User: The target is the Mor transcription activator domain-containing protein from Ruegeria sp. ANG-R.
Target sequence: MVWKGDMADVADICGEDVALQLCERLPGIVVNVPKVVIETGYITKLDVDIAERLVAGFGGDRVYVPSQRPTFRETFAAIECLVDKGLTVPQIALRLGYTESWVRRCRKKAGAPQIPNKPDPRQLPLF
Starting nanobody, numbered straight along the chain: EVQLVESGGGLVEAGGSLRLSCVASGLTLSKYAMAWFRQVPGQEREFVSHITRKSGRAYYADSVKGRFTISRDNAKNAMYLQMNELKPDDTAVYYCAADPASSYDYDSDEPYDFWGQGTQVTVSS

In silico complex, binder last:
Amino acid sequence: MVWKGDMADVADICGEDVALQLCERLPGIVVNVPKVVIETGYITKLDVDIAERLVAGFGGDRVYVPSQRPTFRETFAAIECLVDKGLTVPQIALRLGYTESWVRRCRKKAGAPQIPNKPDPRQLPLF
Amino acid sequence: EVQLVESGGGLVEAGGSLRLSCVASGLTLSKYAMAWFRQVPGQEREFVSHITRKSGRAYYADSVKGRFTISRDNAKNAMYLQMNELKPDDTAVYYCAADPASSYDYDSDEPYDFWGQGTQVTVSS
């Protein structure tokens, strides 16, 4: 599995199953890892053995858990599929669970033409 | 005041090597995911390499894989880019950058809050 950001560090230091459970149960969360396992905070969403390993590796640190977004390549392919169907950036973002800014950034990075925020021009007699 | 200062650029013949340095003041590099970007005048900034803040896992643009190596030395508060087998296409201004959030999109310039001034690398044929 290709890990990114803090999850790469978690996988390397604590184990891949720790990174997996964080992504599964706490997507998009900034976790302030306590120095010991406690009964409060986001740490309580994890299995005890997972929490113990996270505390051992990252106690007193902050861990950024991704929102389970796919890779850039997967993201761009999904976006372009919906562009081909005539969806606007807001519709694409809503459909895929992304922000409009992320959709625009992915397309800009790939060199794709800007698309309008309005409905597909092929469905409109104007312009 | 936060500063990132690149050094080690220069003129080198194709096939040669350079080692770039990025030294930080006003921040502790070990708390940041770090990257190198490069830019040719009139072109968009291009991702070169990234290193994670804790385990030091490294990522590279396809164009530099196998030739460039990113590393860090937390005791010196510094990051490095060893550039081997240099090609004329590697000619650019090289920038170091720091991302406090260790963002998912490490190969975009958007998440990086701190940037150096750049160091020129010129590879002659």
């Amino acid at each position: 599995m290709v890990w990114k950001g803090d999850m790469a560090d978690v996988a390397d230091i604590c184990g891949e199953d720790v990174a997996l459970q964080l992504c599964e149960r706490l997507p998009g969360i900034v976790v302030n890892v306590p120095k010991v396992v406690i009964e409060t905070g986001y740490i309580t969403k994890l299995d005890v053995d997972i929490a113990e390993r996270l505390v051992a590796g990252f106690g007193g640190d902050r861990v950024y858990v991704p929102s389970q977004r796919p890779t850039f390549r997967e993201t761009f392919a999904a976006i372009e599929c919906l562009v081909d169907k005539g969806l606007t950036v807001p519709q694409i973002a809503l459909r895929l669970g992304y922000t409009e800014s992320w959709v625009r950034r992915c397309r800009k990075k790939a060199g794709a033409p800007q698309i309008p925020n309005k409905p597909d021009p092929r469905q409109l007699p104007l312009f | 005041e936060v500063q990132l200062v690149e050094s080690g650029g220069g003129l080198v013949e194709a096939g040669g090597s350079l080692r770039l340095s990025c030294v930080a003041s006003g921040l502790t590099l070990s708390k940041y995911a770090m990257a190198w970007f490069r830019q040719v005048p009139g072109q968009e900034r291009e991702f070169v390499s990234h290193i994670t803040r804790k385990s030091g896992r490294a990522y590279y643009a396809d164009s530099v894989k196998g030739r460039f190596t990113i590393s860090r030395d937390n005791a010196k508060n510094a990051m490095y880019l060893q550039m081997n087998e240099l090609k004329p296409d590697d000619t650019a201004v090289y920038y170091c950058a720091a991302d406090p959030a260790s963002s998912y999109d490490y190969d975009s310039d958007e998440p990086y809050d701190f940037w150096g001034q750049g160091t020129q690398v010129t590879v002659s044929s």
Every structure and every change in binding discussed here is computed, not measured.
Take S55G in CDR2 together with A101Y in CDR3. What is the expected binding outcome relative to the starting design, the first reference?

Reply: Likely impaired relative to the reference, which stays as it was. In the reference, the binder's Ser55 hydrogen-bonds to the target's Asp9 and Asp12 and packs against both, and against Ile13. Ala101 rests on the target's Tyr64. The new contacts can't be read, because the model places this design without confidence. Glycine has no side chain to offer those aspartates, which may be part of the loss, but A101Y came with it and the two can't be separated.

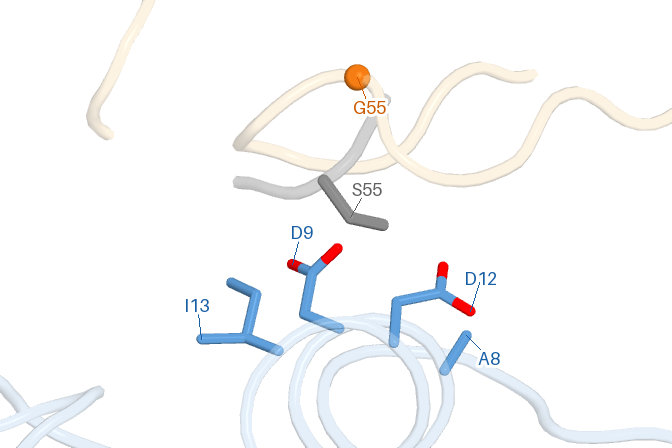
S55G, with the old side chain in gray, the new residue in orange and the target's Ala8, Asp9, Asp12 and Ile13 in blue, laid onto the earlier design's pose. These views use one predicted model apiece and draw its polar contacts as dashes; the discussion ignores those that don't recur across predictions.

User: Next, K54R in CDR2 and Y104N in CDR3. Do they render the binder less effective at binding the target?

Reply: No, the pair is predicted to be more effective, and it becomes the reference. Lys54 already forms a salt bridge with the target's Asp61, packs on Asp9, Ile13 and Phe58, and bonds to Asp9 through its own backbone. Arg54 keeps all of that, and its side chain adds a hydrogen bond to the backbone of Gly57. Asn104 still packs on the target's Lys4 and Pro66, as Tyr104 did. The added bond at 54 is the visible gain, though this design alone can't assign the credit.

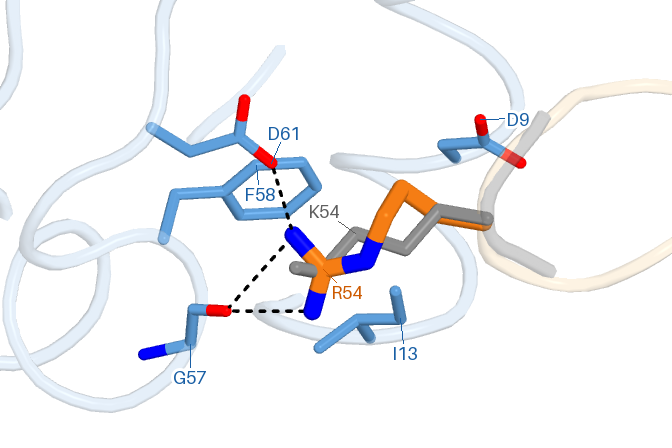
K54R beside the target's Asp9, Ile13, Gly57, Phe58 and Asp61.

User: Now R54H, again in CDR2, with D107W in CDR3. Is that an upgrade over the reference for binding?

Reply: No, it's predicted to be a large downgrade, so the reference keeps Arg54 and Asp107. Arg54 is the residue that pairs with the target's Asp61 and reaches Gly57. Histidine is shorter and mostly uncharged at neutral pH, so it probably replaces that salt bridge poorly. Asp107 had no steady contact with the target to lose, but what a tryptophan does there is unclear, since no trustworthy placement emerges for either new residue.

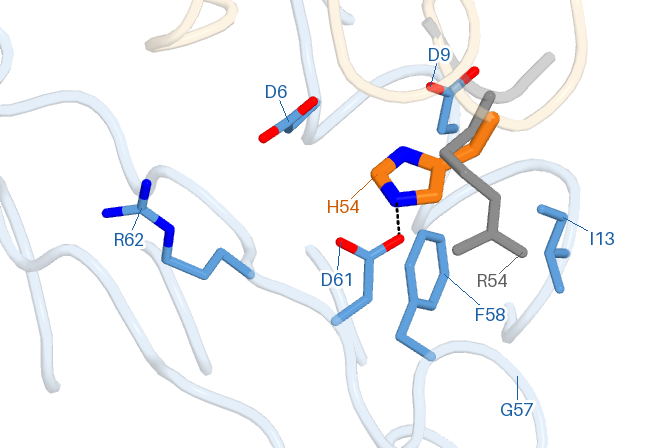
R54H among the target's Asp6, Asp9, Ile13, Gly57, Phe58, Asp61 and Arg62.

User: What is the expected outcome of R53E with R57F, both in CDR2?

Reply: Likely far worse than the reference, and neither replacement is kept. Arg53 forms salt bridges with the target's Asp6 and Asp61, and its side chain also bonds to the backbone of Arg62. Arg57 forms a salt bridge with Asp12 and packs on Ala8. Glutamate would put a negative charge where the target is already negative, and phenylalanine carries no charge at all, so repulsion and lost pairing are the likely reasons. The two shares can't be split, and the modelled pose is too uncertain to show new contacts.

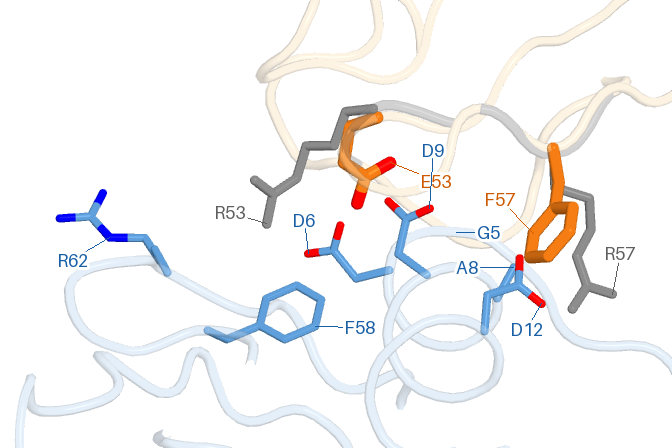
R53E and R57F laid onto the earlier design's pose, near the target's Gly5, Asp6, Ala8, Asp9, Asp12, Phe58 and Arg62.

User: In CDR3, consider S102G and P111M. Do they make the binder less effective?

Reply: No, more effective by prediction, and both are carried into the new reference. Ser102 had a hydrogen bond to the target's Asp6. Gly102 has no side chain, yet it still holds Asp6, now through a bond between the two backbones. Position 111 has no steady target contact before or after. One kind of bond replaces another here, so the contacts don't really explain the gain, and the credit stays shared.

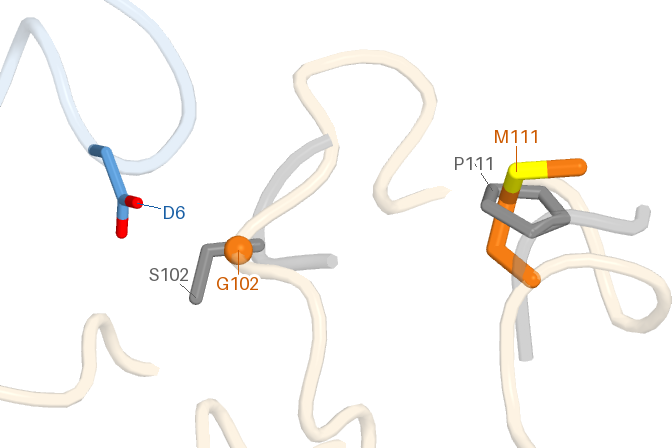
S102G and P111M, with the target's Asp6.

User: Is R54K with Y59L, both in CDR2, an upgrade for binding?

Reply: No, it's a large downgrade by prediction, and the reference is unchanged. Arg54 has the contacts already described, and the side chain of Tyr59 bonds to the backbone of the target's Trp3. Leucine is nonpolar and can't make that hydrogen bond, a plausible part of the loss. Lysine at 54 keeps the positive charge, so its share is open. The model gives no dependable view of the new contacts.

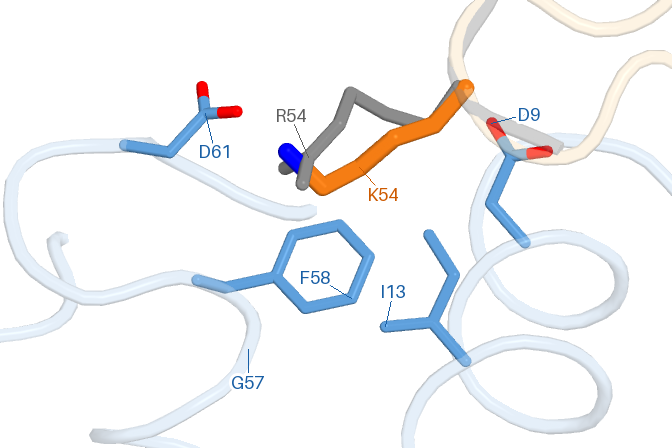
R54K laid onto the earlier design's pose, with the target's Asp9, Ile13, Gly57, Phe58 and Asp61.

User: What is expected of R54V with R57V, relative to the reference?

Reply: Likely heavily impaired, so both arginines remain. In the reference, Arg54 pairs with the target's Asp61 and Arg57 with its Asp12. Valine is short and uncharged, so neither salt bridge could form, which probably accounts for much of the predicted loss. How it divides between the two positions is unknown, and the pose is again unreliable.

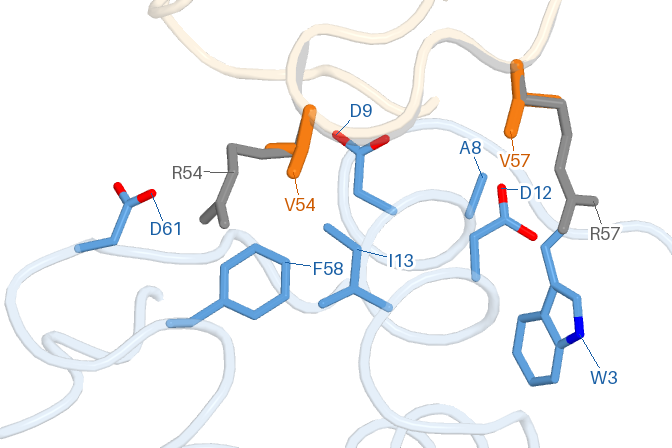
R54V and R57V laid onto the earlier design's pose, near the target's Trp3, Ala8, Asp9, Asp12, Ile13, Phe58 and Asp61.

User: Now R54Y by itself. Does it render the binder less effective?

Reply: Yes, much less effective by prediction, and Arg54 stays. With a single replacement, the loss belongs to position 54. Tyrosine is large and can form hydrogen bonds, but it lacks the positive charge that pairs with the target's Asp61. That suggests size and polarity don't make up for charge here, although the new contacts themselves can't be seen reliably.

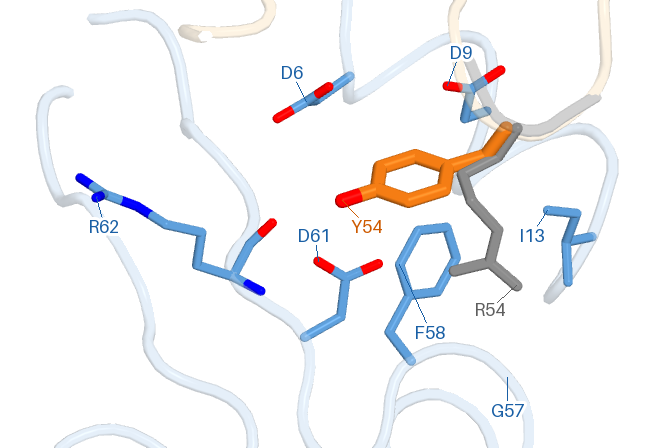
R54Y laid onto the earlier design's pose, with the target's Asp6, Asp9, Ile13, Gly57, Phe58, Asp61 and Arg62.

User: Is S55N in CDR2 with Y106D in CDR3 an upgrade?

Reply: No, a large downgrade is predicted, and the reference keeps Ser55 and Tyr106. Ser55 bonds to the target's Asp9 and Asp12, while Tyr106 packs on Lys4. Asparagine is polar too, but bulkier, and may not fit where serine does. An aspartate near Lys4 looks reasonable on charge alone, so the contacts don't explain its part, and the pair leaves the blame undivided.

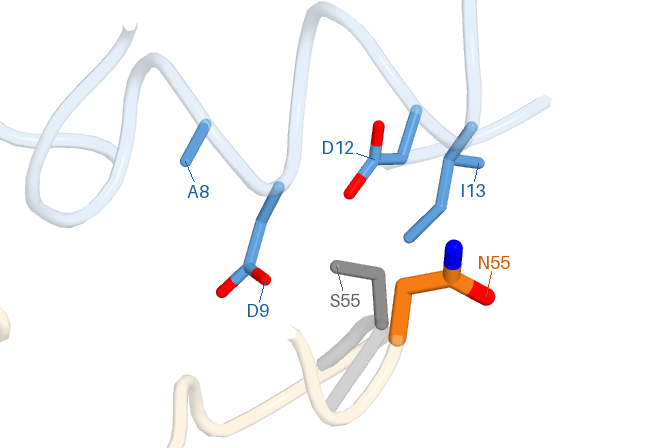
S55N laid onto the earlier design's pose, beside the target's Ala8, Asp9, Asp12 and Ile13.

User: What is the expected outcome of R54K alone?

Reply: Likely impaired relative to the reference, though less severely than with R54Y. Arg54 is retained. Lys54 keeps the salt bridge with the target's Asp61, the packing on Asp9, Ile13 and Phe58, and its own backbone's bond to Asp9. It loses the side-chain bond to the backbone of Gly57, the likeliest reason for the drop. A new salt bridge between the binder's Asp107 and the target's Arg73 doesn't make up for it. Since R54K with Y59L fares worse still, Y59L probably carries a cost of its own.

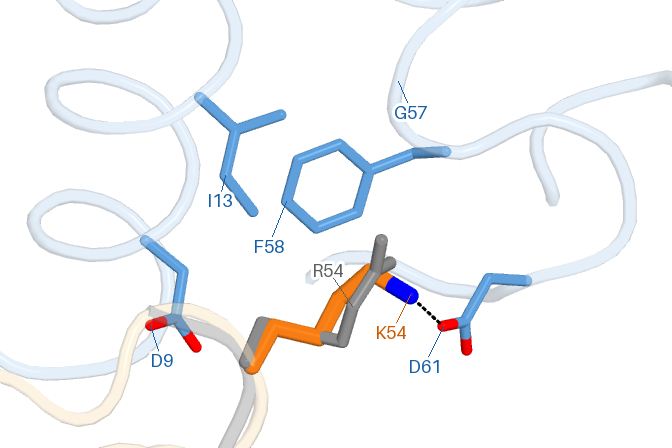
R54K with the target's Asp9, Ile13, Gly57, Phe58 and Asp61.

User: And T52G with R54Y, both in CDR2? Is the binder less effective?

Reply: Yes, far less effective by prediction, so the reference stands. Thr52 hydrogen-bonds to the target's Asp9, and glycine has no side chain to do so. But R54Y alone is already predicted to cause a large loss, so this design says little about what T52G adds. The new contacts aren't modelled with confidence.

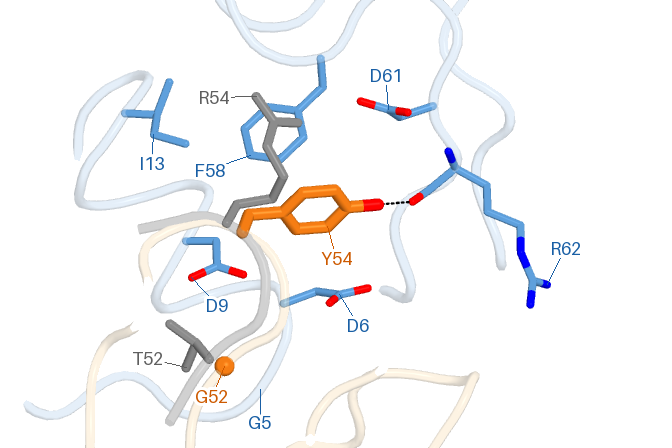
T52G and R54Y near the target's Gly5, Asp6, Asp9, Ile13, Phe58, Asp61 and Arg62.

User: Is R53Y in CDR2 with A101V in CDR3 an upgrade over the reference?

Reply: No, it's predicted to be a large downgrade, and neither replacement is adopted. Arg53 pairs with the target's Asp6 and Asp61, and tyrosine has no positive charge to do the same, which is a likely contributor. Ala101 makes only slight contact with Asp6 and Tyr64, so the part played by valine is harder to judge. The pose is too doubtful to settle it.

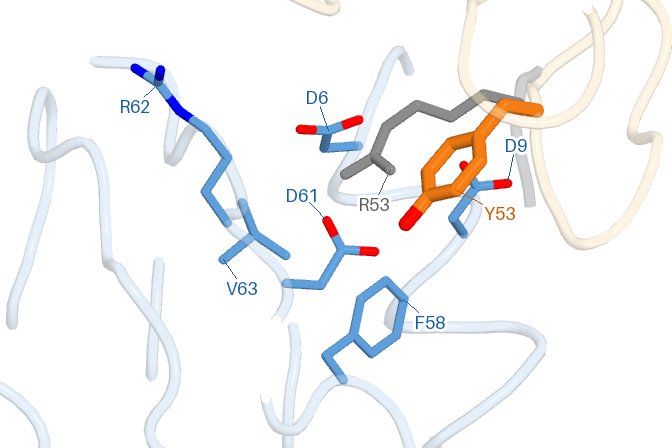
R53Y laid onto the earlier design's pose, with the target's Asp6, Asp9, Phe58, Asp61, Arg62 and Val63.

User: What is expected of P100R with Y106L, both in CDR3?

Reply: Likely improved relative to the reference, and the pair is carried forward. Pro100 had no steady target contact, whereas Arg100 bonds to the target's Arg62 through its own backbone. Its positive charge also sits close to that of Arg62, which should be unfavorable, so any benefit more likely comes from the backbone bond. Leu106 still packs on the target's Lys4, and the binder's Tyr59 now does too. The two replacements share the credit.

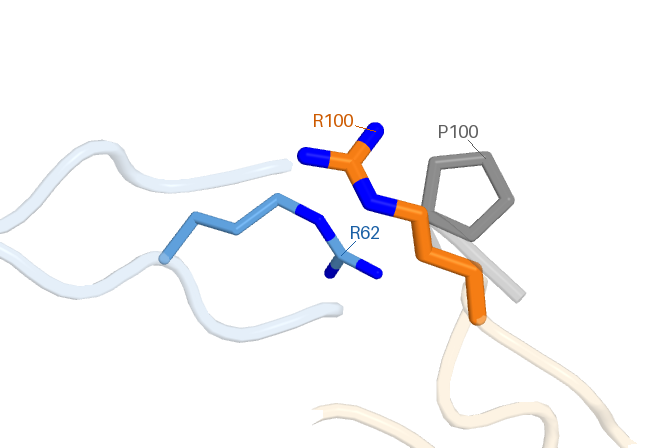
P100R beside the target's Arg62.

User: Does A101S, alone in CDR3, render the binder less effective?

Reply: No, it's predicted to be more effective, and Ser101 joins the reference. The gain belongs to this replacement, but the contacts don't explain it: Ala101 and Ser101 both lie lightly against the target's Asp6, Arg62 and Tyr64. Serine is nearly as small as alanine and adds a polar group.

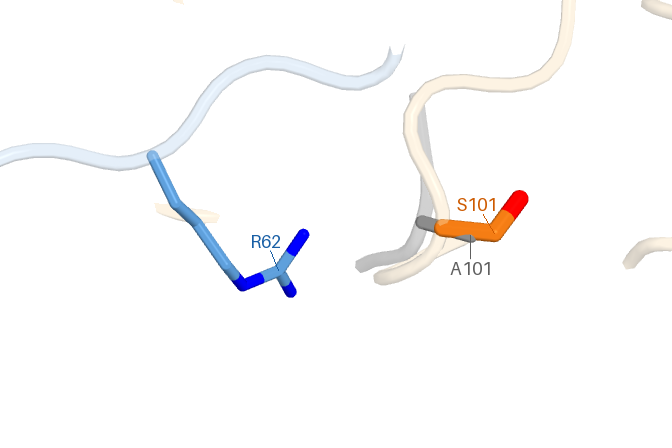
A101S with the target's Arg62.

User: Is Y59W in CDR2 with R100D in CDR3 an upgrade?

Reply: No, a large downgrade is predicted, and the reference keeps Tyr59 and Arg100. Trp59 still packs on the target's Lys4 but loses the side-chain bond to the backbone of Trp3. Asp100 keeps its backbone bond to Arg62 and replaces a like charge with an opposite one, which ought to help. The lost bond at 59 is therefore the clearest visible cost, though it hardly seems enough to explain so large a drop.

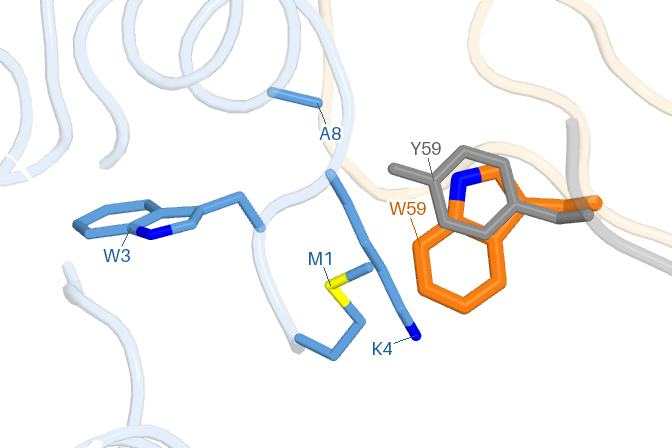
Y59W near the target's Met1, Trp3, Lys4 and Ala8.

User: Which design is best overall, and what does this target want from a binder?

Reply: The best is the reference that gained A101S, predicted to bind far better than the starting design. It carries K54R, P100R, A101S, S102G, Y104N, Y106L and P111M.
Final sequence: EVQLVESGGGLVEAGGSLRLSCVASGLTLSKYAMAWFRQVPGQEREFVSHITRRSGRAYYADSVKGRFTISRDNAKNAMYLQMNELKPDDTAVYYCAADRSGSNDLDSDEMYDFWGQGTQVTVSS

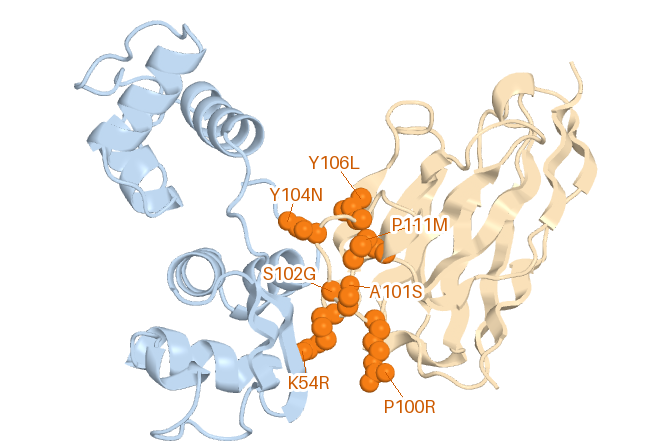
The whole final complex, with the target in pale blue, the binder in pale orange and the side chains that differ from the start as orange spheres.

The predictions favor a positively charged CDR2 against the target's acidic patch of Asp6, Asp9, Asp12 and Asp61. Position 54 is the best tested: arginine is preferred, lysine alone is weaker and tyrosine alone much weaker, while histidine and valine appear only in losing pairs. Arginine also looks right at 53 and 57, where every substitute removed the positive charge, but always alongside another replacement.

Position 55 seems to want a small, polar serine, since both glycine and asparagine came in losing pairs. Tyrosine suits 59, where its side chain reaches the backbone of Trp3. Threonine at 52 bonds to Asp9, but its importance is untested on its own.

In CDR3, the predictions favor a small residue at 101, serine over alanine. Glycine at 102, asparagine at 104 and arginine at 100 are accepted within improving pairs, as is leucine at 106 against Lys4. The main things to avoid are losing or reversing the CDR2 charges, and giving up the side-chain bonds at 55 and 59.